# Side-chain swaps in a nanobody designed against HPr

The target is the phosphocarrier protein HPr from Bacillota.

Target sequence: MKSRTYTIQNSIGLHARPAALFVKQATEFDAKIKVLKDSKEADAKSIISIMALGAKKGTDIMITADGPDDEKAIDALIKLLDSFTD

Starting nanobody, numbered sequentially along the chain: QVQLQESGGGLVMTGGSLRLSCAVSGRNADSVSPAWFRQAPGKEREFVSGMSSADGKTYSADSVKDRFTISRDKTKNTVYLQMNSLKPEDTAVYYCAAFLIYRDRRTGRIVFPDYWGQGTQVTVSS

Folding the sequences together gives this model.
């Protein structure tokens, strides 16, 4: 199990197309991936769960991955989040 | 492959209620994760409420929590949005959406198509 904190940088946050891209990439990995915001938890492979999380610019999240590709999954998702520029 | 058709929009007074319907048809209609979105004039389309096919749980945006309820009739493949205690800020075009995720056998890649209805207008007046 691996985890990493991240502060959302893009103005839209995990809404609309950024959320869809995040879920699509998370689904490429075998690990169970969760995104935590405050005390709420979202399944990174569920678009409904991610959109309901309401993560906006400046929001601190924790990405957890548990599985054989956990480190690769976290690295890829963080790289993707960094690529979301305004 | 998936077709969505909304109905039930209209004009309603503040504090009133409406129920929106979304008929879901086509291939894989029973496998999609349905959701409602809305778009007010000059604003981006925003998530309202959805139902995850993975765990069957429902989710709602904080702005409509405890006022709006998503439900589904499995026998008719129809999704509903019950909207109570309506406010003028709920005025928008409401869209039914459906999300499907699968591995494309031809390319081996994950495919994440989304399908959208035409929208139905909801207007909440004082």
């Amino acid at each position: 199990m691996k985890s990493r904190t991240y502060t959302i940088q893009n103005s839209i946050g995990l809404h609309a197309r950024p959320a869809a891209l995040f879920v699509k990439q998370a689904t490429e990995f075998d690990a169970k991936i969760k995104v935590l915001k405050d005390s709420k938890e979202a399944d990174a492979k569920s678009i409904i769960s991610i959109m309901a999380l309401g993560a906006k610019k400046g929001t601190d999240i924790m990405i957890t991955a548990d599985g054989p590709d956990d480190e690769k999954a976290i690295d890829a998702l963080i790289k993707l989040l960094d690529s979301f520029t305004d | 492959q998936v077709q969505l058709q909304e109905s039930g929009g209209g004009l309603v007074m503040t504090g009133g209620s409406l129920r929106l319907s979304c008929a879901v048809s086509g291939r894989n209609a029973d496998s999609v994760s349905p959701a409602w979105f809305r778009q007010a004039p000059g604003k981006e389309r925003e998530f309202v409420s959805g139902m995850s096919s993975a765990d069957g749980k429902t989710y709602s945006a904080d702005s409509v929590k405890d006022r709006f309820t998503i439900s589904r009739d499995k026998t008719k493949n129809t999704v509903y949005l019950q909207m109570n205690s309506l406010k003028p800020e709920d005025t928008a075009v409401y869209y039914c959406a459906a999300f499907l995720i699968y591995r494309d056998r031809r390319t081996g890649r994950i495919v994440f198509p989304d399908y959208w209805g035409q929208g139905t207008q909801v207007t909440v007046s004082s």

Every structure and outcome here is a computed prediction, and none is a laboratory measurement.

## Round 1

A35->P + F112->Y alters the starting binder, the first incumbent. In CDR1, A35 grazes target I48; in CDR3, F112 rests against target A20, V23, K24 and I47.

The model expects binding to fall. P35 meets target I48, and Y112 hydrogen-bonds to the target K24 backbone, but binder I101 and I110 lose their hold on target T27 and E28. The added hydroxyl may displace the loop.

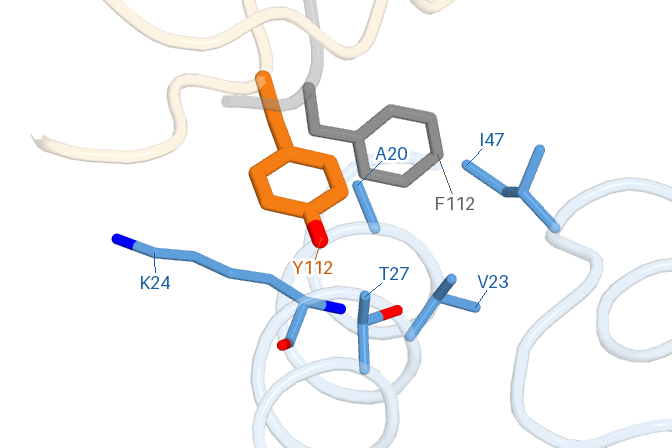
F112->Y beside target A20, V23, K24, T27 and I47, with the old side chain gray, the new one orange and target residues blue. Dashes in these pictures mark polar contacts in a single prediction; some don't hold up in repeat predictions, and the text doesn't count them.

## Round 2

In P34->L + F99->I, the CDR1 proline skims target I48 and the CDR3 phenylalanine lies against target I47 and I48.

The predicted verdict is strongly destabilizing for binding. No reliable complex emerges, so contacts cannot distinguish lost proline rigidity from lost aromatic surface.

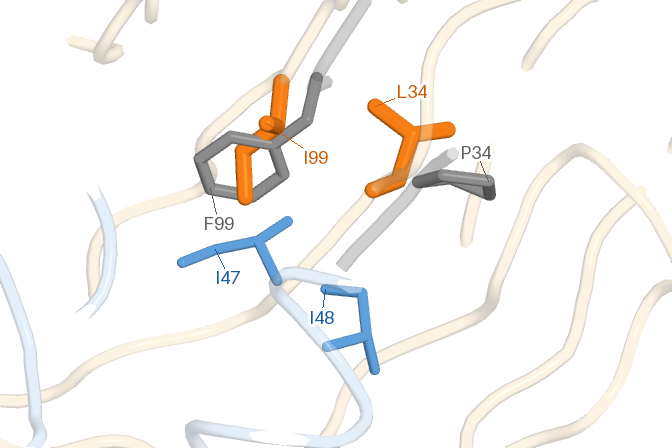
F99->I + P34->L near target I47 and I48.

## Round 3

Y59->H + F99->Y changes two rings: Y59 in CDR2 covers target I48, S49 and A52, while F99 meets target I47 and I48.

Predicted binding deteriorates sharply, and the binder cannot be placed with confidence. Burying a hydroxyl beside two isoleucines could be costly, though neither swap is isolated.

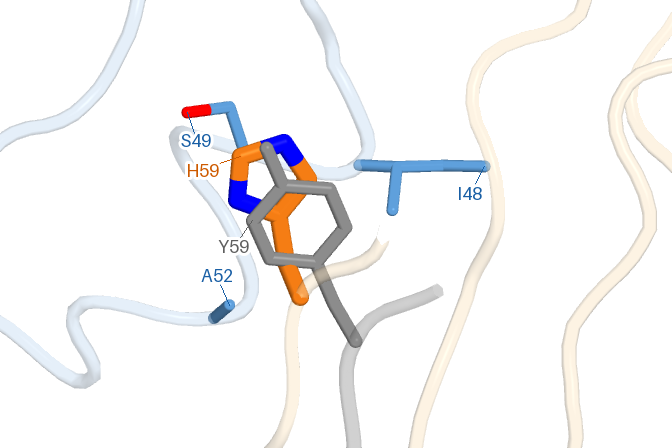
Y59->H with target I48, S49 and A52.

## Round 4

A35->W + G50->R enlarges two small residues, in CDR1 and CDR2, that only brush target I48.

The variant looks like a far worse binder than the incumbent in the prediction. Its placement is uncertain; there is probably little room here for such bulk or a buried charge.

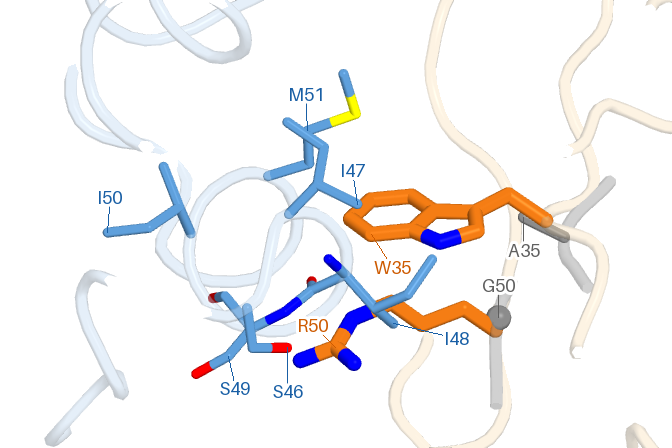
A35->W + G50->R overlaid on the incumbent's pose, with target residues S46 to M51.

## Round 5

F99->Y + F112->L replaces two CDR3 phenylalanines that share target I47, with F112 also reaching target A20, V23 and K24.

The model expects binding to fall steeply and finds no dependable arrangement. F99->Y recurs from round 3, making it the likelier cause.

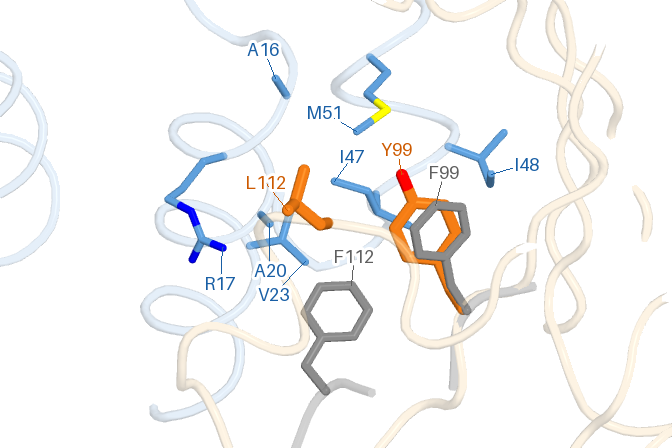
F112->L + F99->Y overlaid on the incumbent's pose, with target A16, R17, A20, V23, I47, I48 and M51.

## Round 6

Y59->H + I101->L involves the tyrosine over target I48, S49 and A52 and a CDR3 isoleucine against target T27.

The pair is predicted to stabilize binding and becomes the incumbent. H59 and L101 keep the same partners, so contacts do not explain the gain. Histidine's acceptance here further implicates F99->Y in round 3.

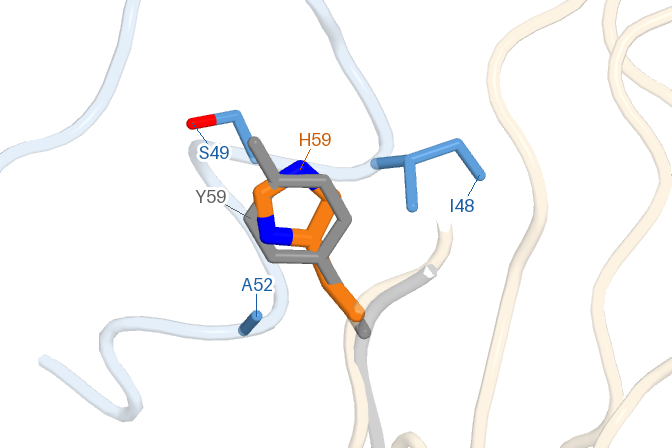
Y59->H against target I48, S49 and A52.

## Round 7

I110->V + F112->Y edits CDR3, where I110 touches target K24, T27 and E28, and F112 now touches target A20, V23 and I47.

Modelled binding deteriorates. V110 keeps its partners and adds a backbone hydrogen bond to target E28. Y112 bonds to the target I47 backbone but leaves A20. As in round 1, its hydroxyl may suit this largely nonpolar patch poorly.

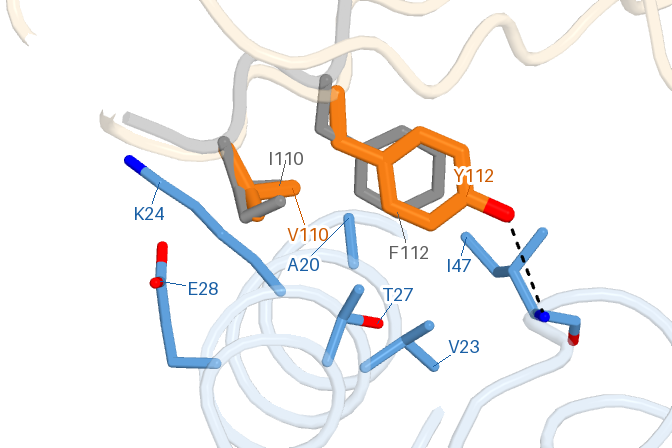
F112->Y + I110->V with target A20, V23, K24, T27, E28 and I47.

## Round 8

S33->K + I110->P replaces a CDR1 serine against target I48 and the isoleucine spanning target K24, T27 and E28.

The modelled variant looks like a worse binder than the incumbent. K33 scarcely reaches target I48, and P110 loses target K24. A new salt bridge from binder R109 to target E28 apparently cannot offset the poorer packing.

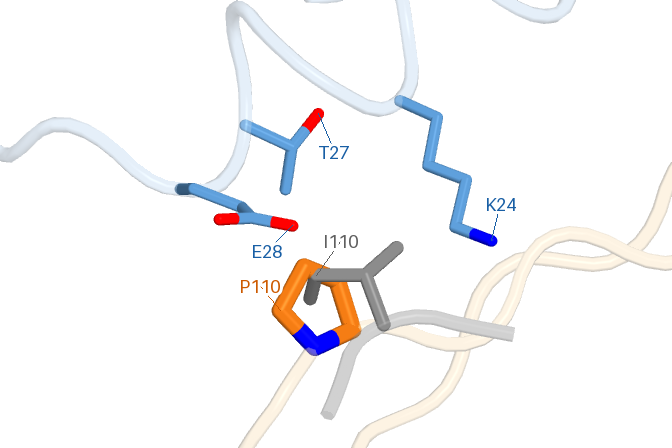
I110->P near target K24, T27 and E28.

## Round 9

In G50->Y + L101->P, the glycine lies at the edge of target I48 and the leucine contacts target T27.

The model expects a large fall in binding and gives no trustworthy placement. Tyrosine may crowd the interface, or proline may distort CDR3.

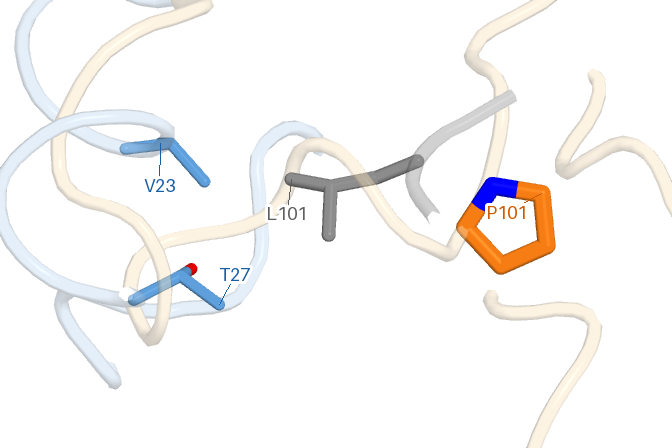
L101->P overlaid on the incumbent's pose, with target V23 and T27.

## Round 10

R103->H + F112->L alters a CDR3 arginine that forms a salt bridge with target E28 and the ring over target A20, V23 and I47.

The predicted verdict is neutral, so the incumbent stays. H103 has no persistent partner and binder L101 loses target T27, but L112 keeps the ring's contacts and adds target K24. Position 112 seems not to need an aromatic residue.

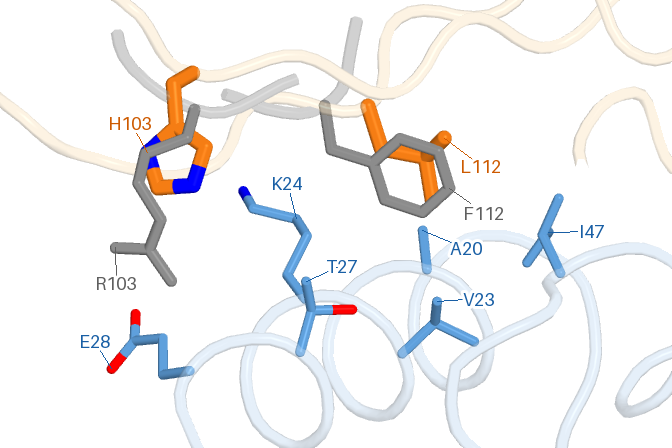
F112->L + R103->H with target A20, V23, K24, T27, E28 and I47.

## Round 11

M51->F + F112->W enlarges the binder's CDR2 methionine, marginally touching target I48, and the ring against target A20, V23 and I47.

Predicted binding deteriorates greatly, with no credible complex. Tryptophan may be too large for this patch, although binder F51 could also disturb CDR2.

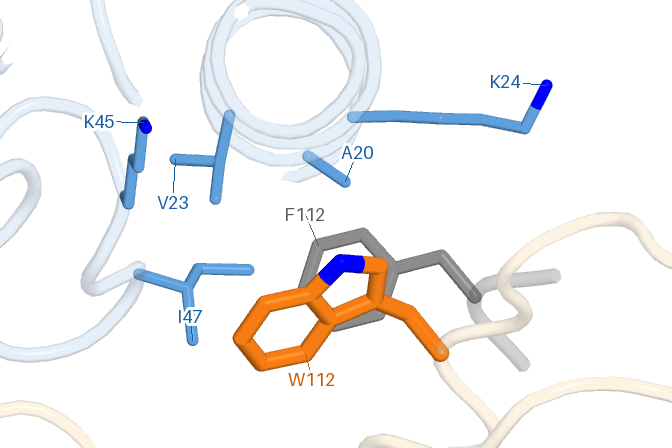
F112->W near target A20, V23, K24, K45 and I47.

## Round 12

S52->E + F99->L changes a CDR2 serine lightly touching target S46 and I48 and the ring now against target I47 and M51.

The prediction makes this look like a far worse binder than the incumbent. E52 hydrogen-bonds to target S46 and L99 meets target I47 and I48, but the binder shifts, and its S33, L101 and I110 lose contacts. The F99 ring may help set the binding orientation.

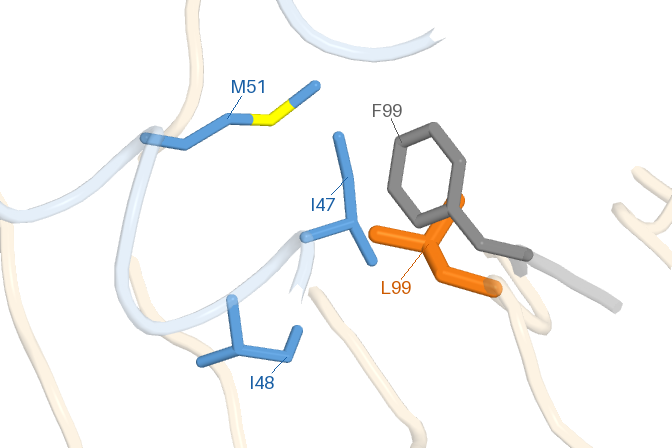
F99->L with target I47, I48 and M51.

## Round 13

S33->D + F112->A replaces the serine against target I48 and the ring over target A20, V23 and I47.

The model expects binding to rise, and both swaps are carried forward. D33 only grazes target I48 and A112 touches just target K24, but binder S52 gains a hydrogen bond to target S46 and packing with I48, while binder A54 reaches target S46. Removing bulk may let CDR2 settle closer.

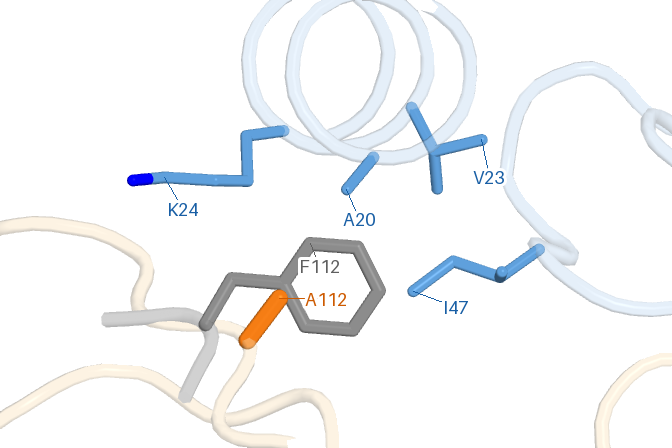
F112->A with target A20, V23, K24 and I47.

## Round 14

P34->L + G50->M changes two residues on the fringe of target I48.

The pair is predicted to be strongly destabilizing, and its position on the target is unresolved. Each site has fared badly before, suggesting a need for proline's shape, glycine's small size or both.

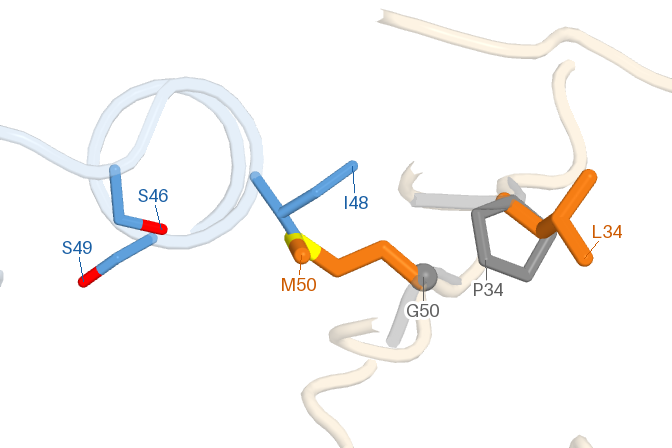
G50->M + P34->L overlaid on the incumbent's pose, with target S46, I48 and S49.

## Round 15

H59->Y + A112->V restores tyrosine where histidine covers target I48, S49 and A52, and enlarges the alanine beside target K24.

Predicted binding remains comparable, leaving the incumbent in place. Y59 keeps the same partners, V112 adds target A20, and binder D33 meets target I48, while binder L101 loses target V23. These changes may cancel.

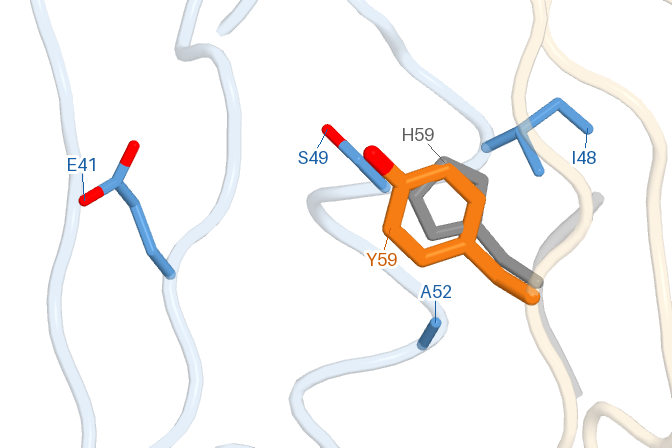
H59->Y with target E41, I48, S49 and A52.

## Round 16

R103->H + A112->V replaces the arginine paired with target E28 and the alanine touching target K24.

The modelled variant looks like a much worse binder than the incumbent. H103 loses the bridge, V112 touches only target A20, binder L101 leaves target V23, and binder I110 leaves target K24 and T27. Both swaps appeared in neutral rounds, so the bridge may matter more when position 112 grips less of the target.

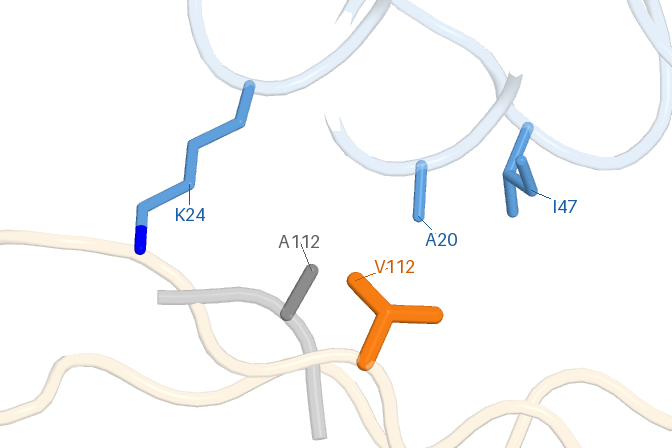
A112->V near target A20, K24 and I47.

## Round 17

In D55->Y + F99->I, the CDR2 aspartate brushes target S49 and the phenylalanine contacts target I47, I48 and M51.

The model expects binding to drop sharply and cannot settle on a complex. Losing F99 is again the suspect, though Y55 may contribute.

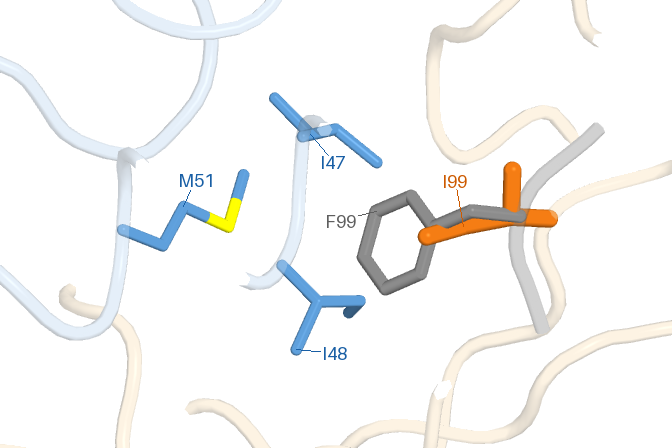
F99->I with target I47, I48 and M51.

## Round 18

S52->D + D114->I changes the serine that hydrogen-bonds to target S46 and touches I48, and a CDR3 aspartate with no lasting target contact.

The predicted verdict is stabilizing, and this variant becomes the incumbent. D52 keeps the hydrogen bond, I114 lies across target A16, R17 and A20, and binder A112 also reaches target A20. This added nonpolar surface plausibly outweighs contacts lost by binder A54, F99 and L101.

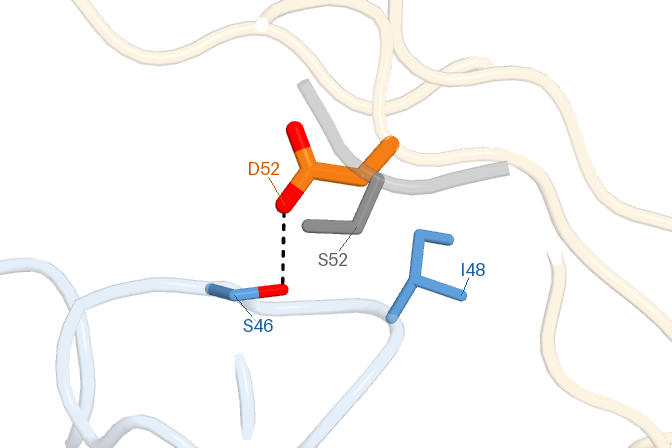
S52->D with target S46 and I48.

## Round 19

D33->N + I114->D replaces the aspartate against target I48 and the isoleucine over target A16, R17 and A20.

Modelled binding deteriorates. N33 retains its contact, whereas D114 trades its packing for a salt bridge with target R17, and binder A112 loses target A20. Nonpolar cover seems more valuable here than an ion pair, though N33 may share the cost.

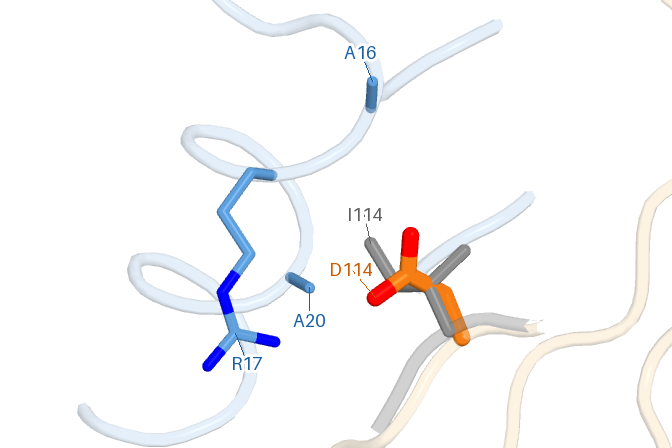
I114->D with target A16, R17 and A20.

## The final design and what the target favors

The best design, from round 18, carries S33->D + S52->D + Y59->H + I101->L + F112->A + D114->I. It is predicted to bind far better than the start, with moderate confidence in its interface.

Final sequence: QVQLQESGGGLVMTGGSLRLSCAVSGRNADSVDPAWFRQAPGKEREFVSGMDSADGKTHSADSVKDRFTISRDKTKNTVYLQMNSLKPEDTAVYYCAAFLLYRDRRTGRIVAPIYWGQGTQVTVSS

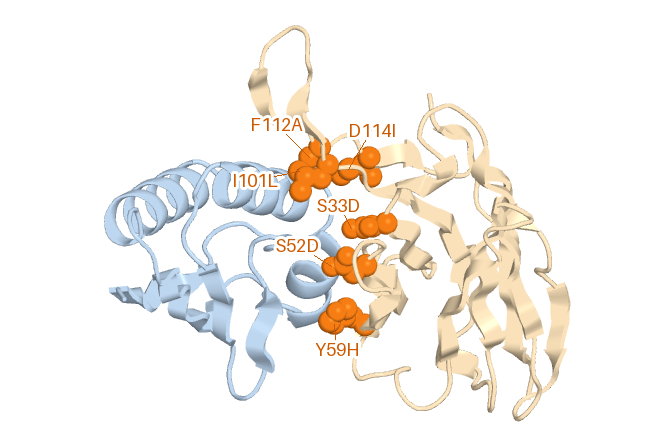
The final complex, with the target pale blue, the binder pale orange and side chains that differ from the start as orange spheres.

The predictions favor nonpolar cover of target I47, I48, M51 and A52. Binder F99 and the untested framework residues F37 and F47 supply it, helped by histidine or tyrosine at 59. Along target A16 to T27, they favor aliphatic binder side chains: leucine at 101, isoleucine at 110 and 114, and a modest residue such as alanine at 112.

Polar contacts complete the modelled interface. Binder D52 hydrogen-bonds to target S46, while binder R103 and the untested D62 pair with target E28 and K40, respectively. Aspartate at binder 33 accompanies a gain, without a clear role.

The predictions disfavor replacing binder F99 or P34, enlarging binder A35 or G50, placing tyrosine or tryptophan at 112, and putting proline at 101 or 110. Because every round pairs two swaps, these single-position preferences remain inferences.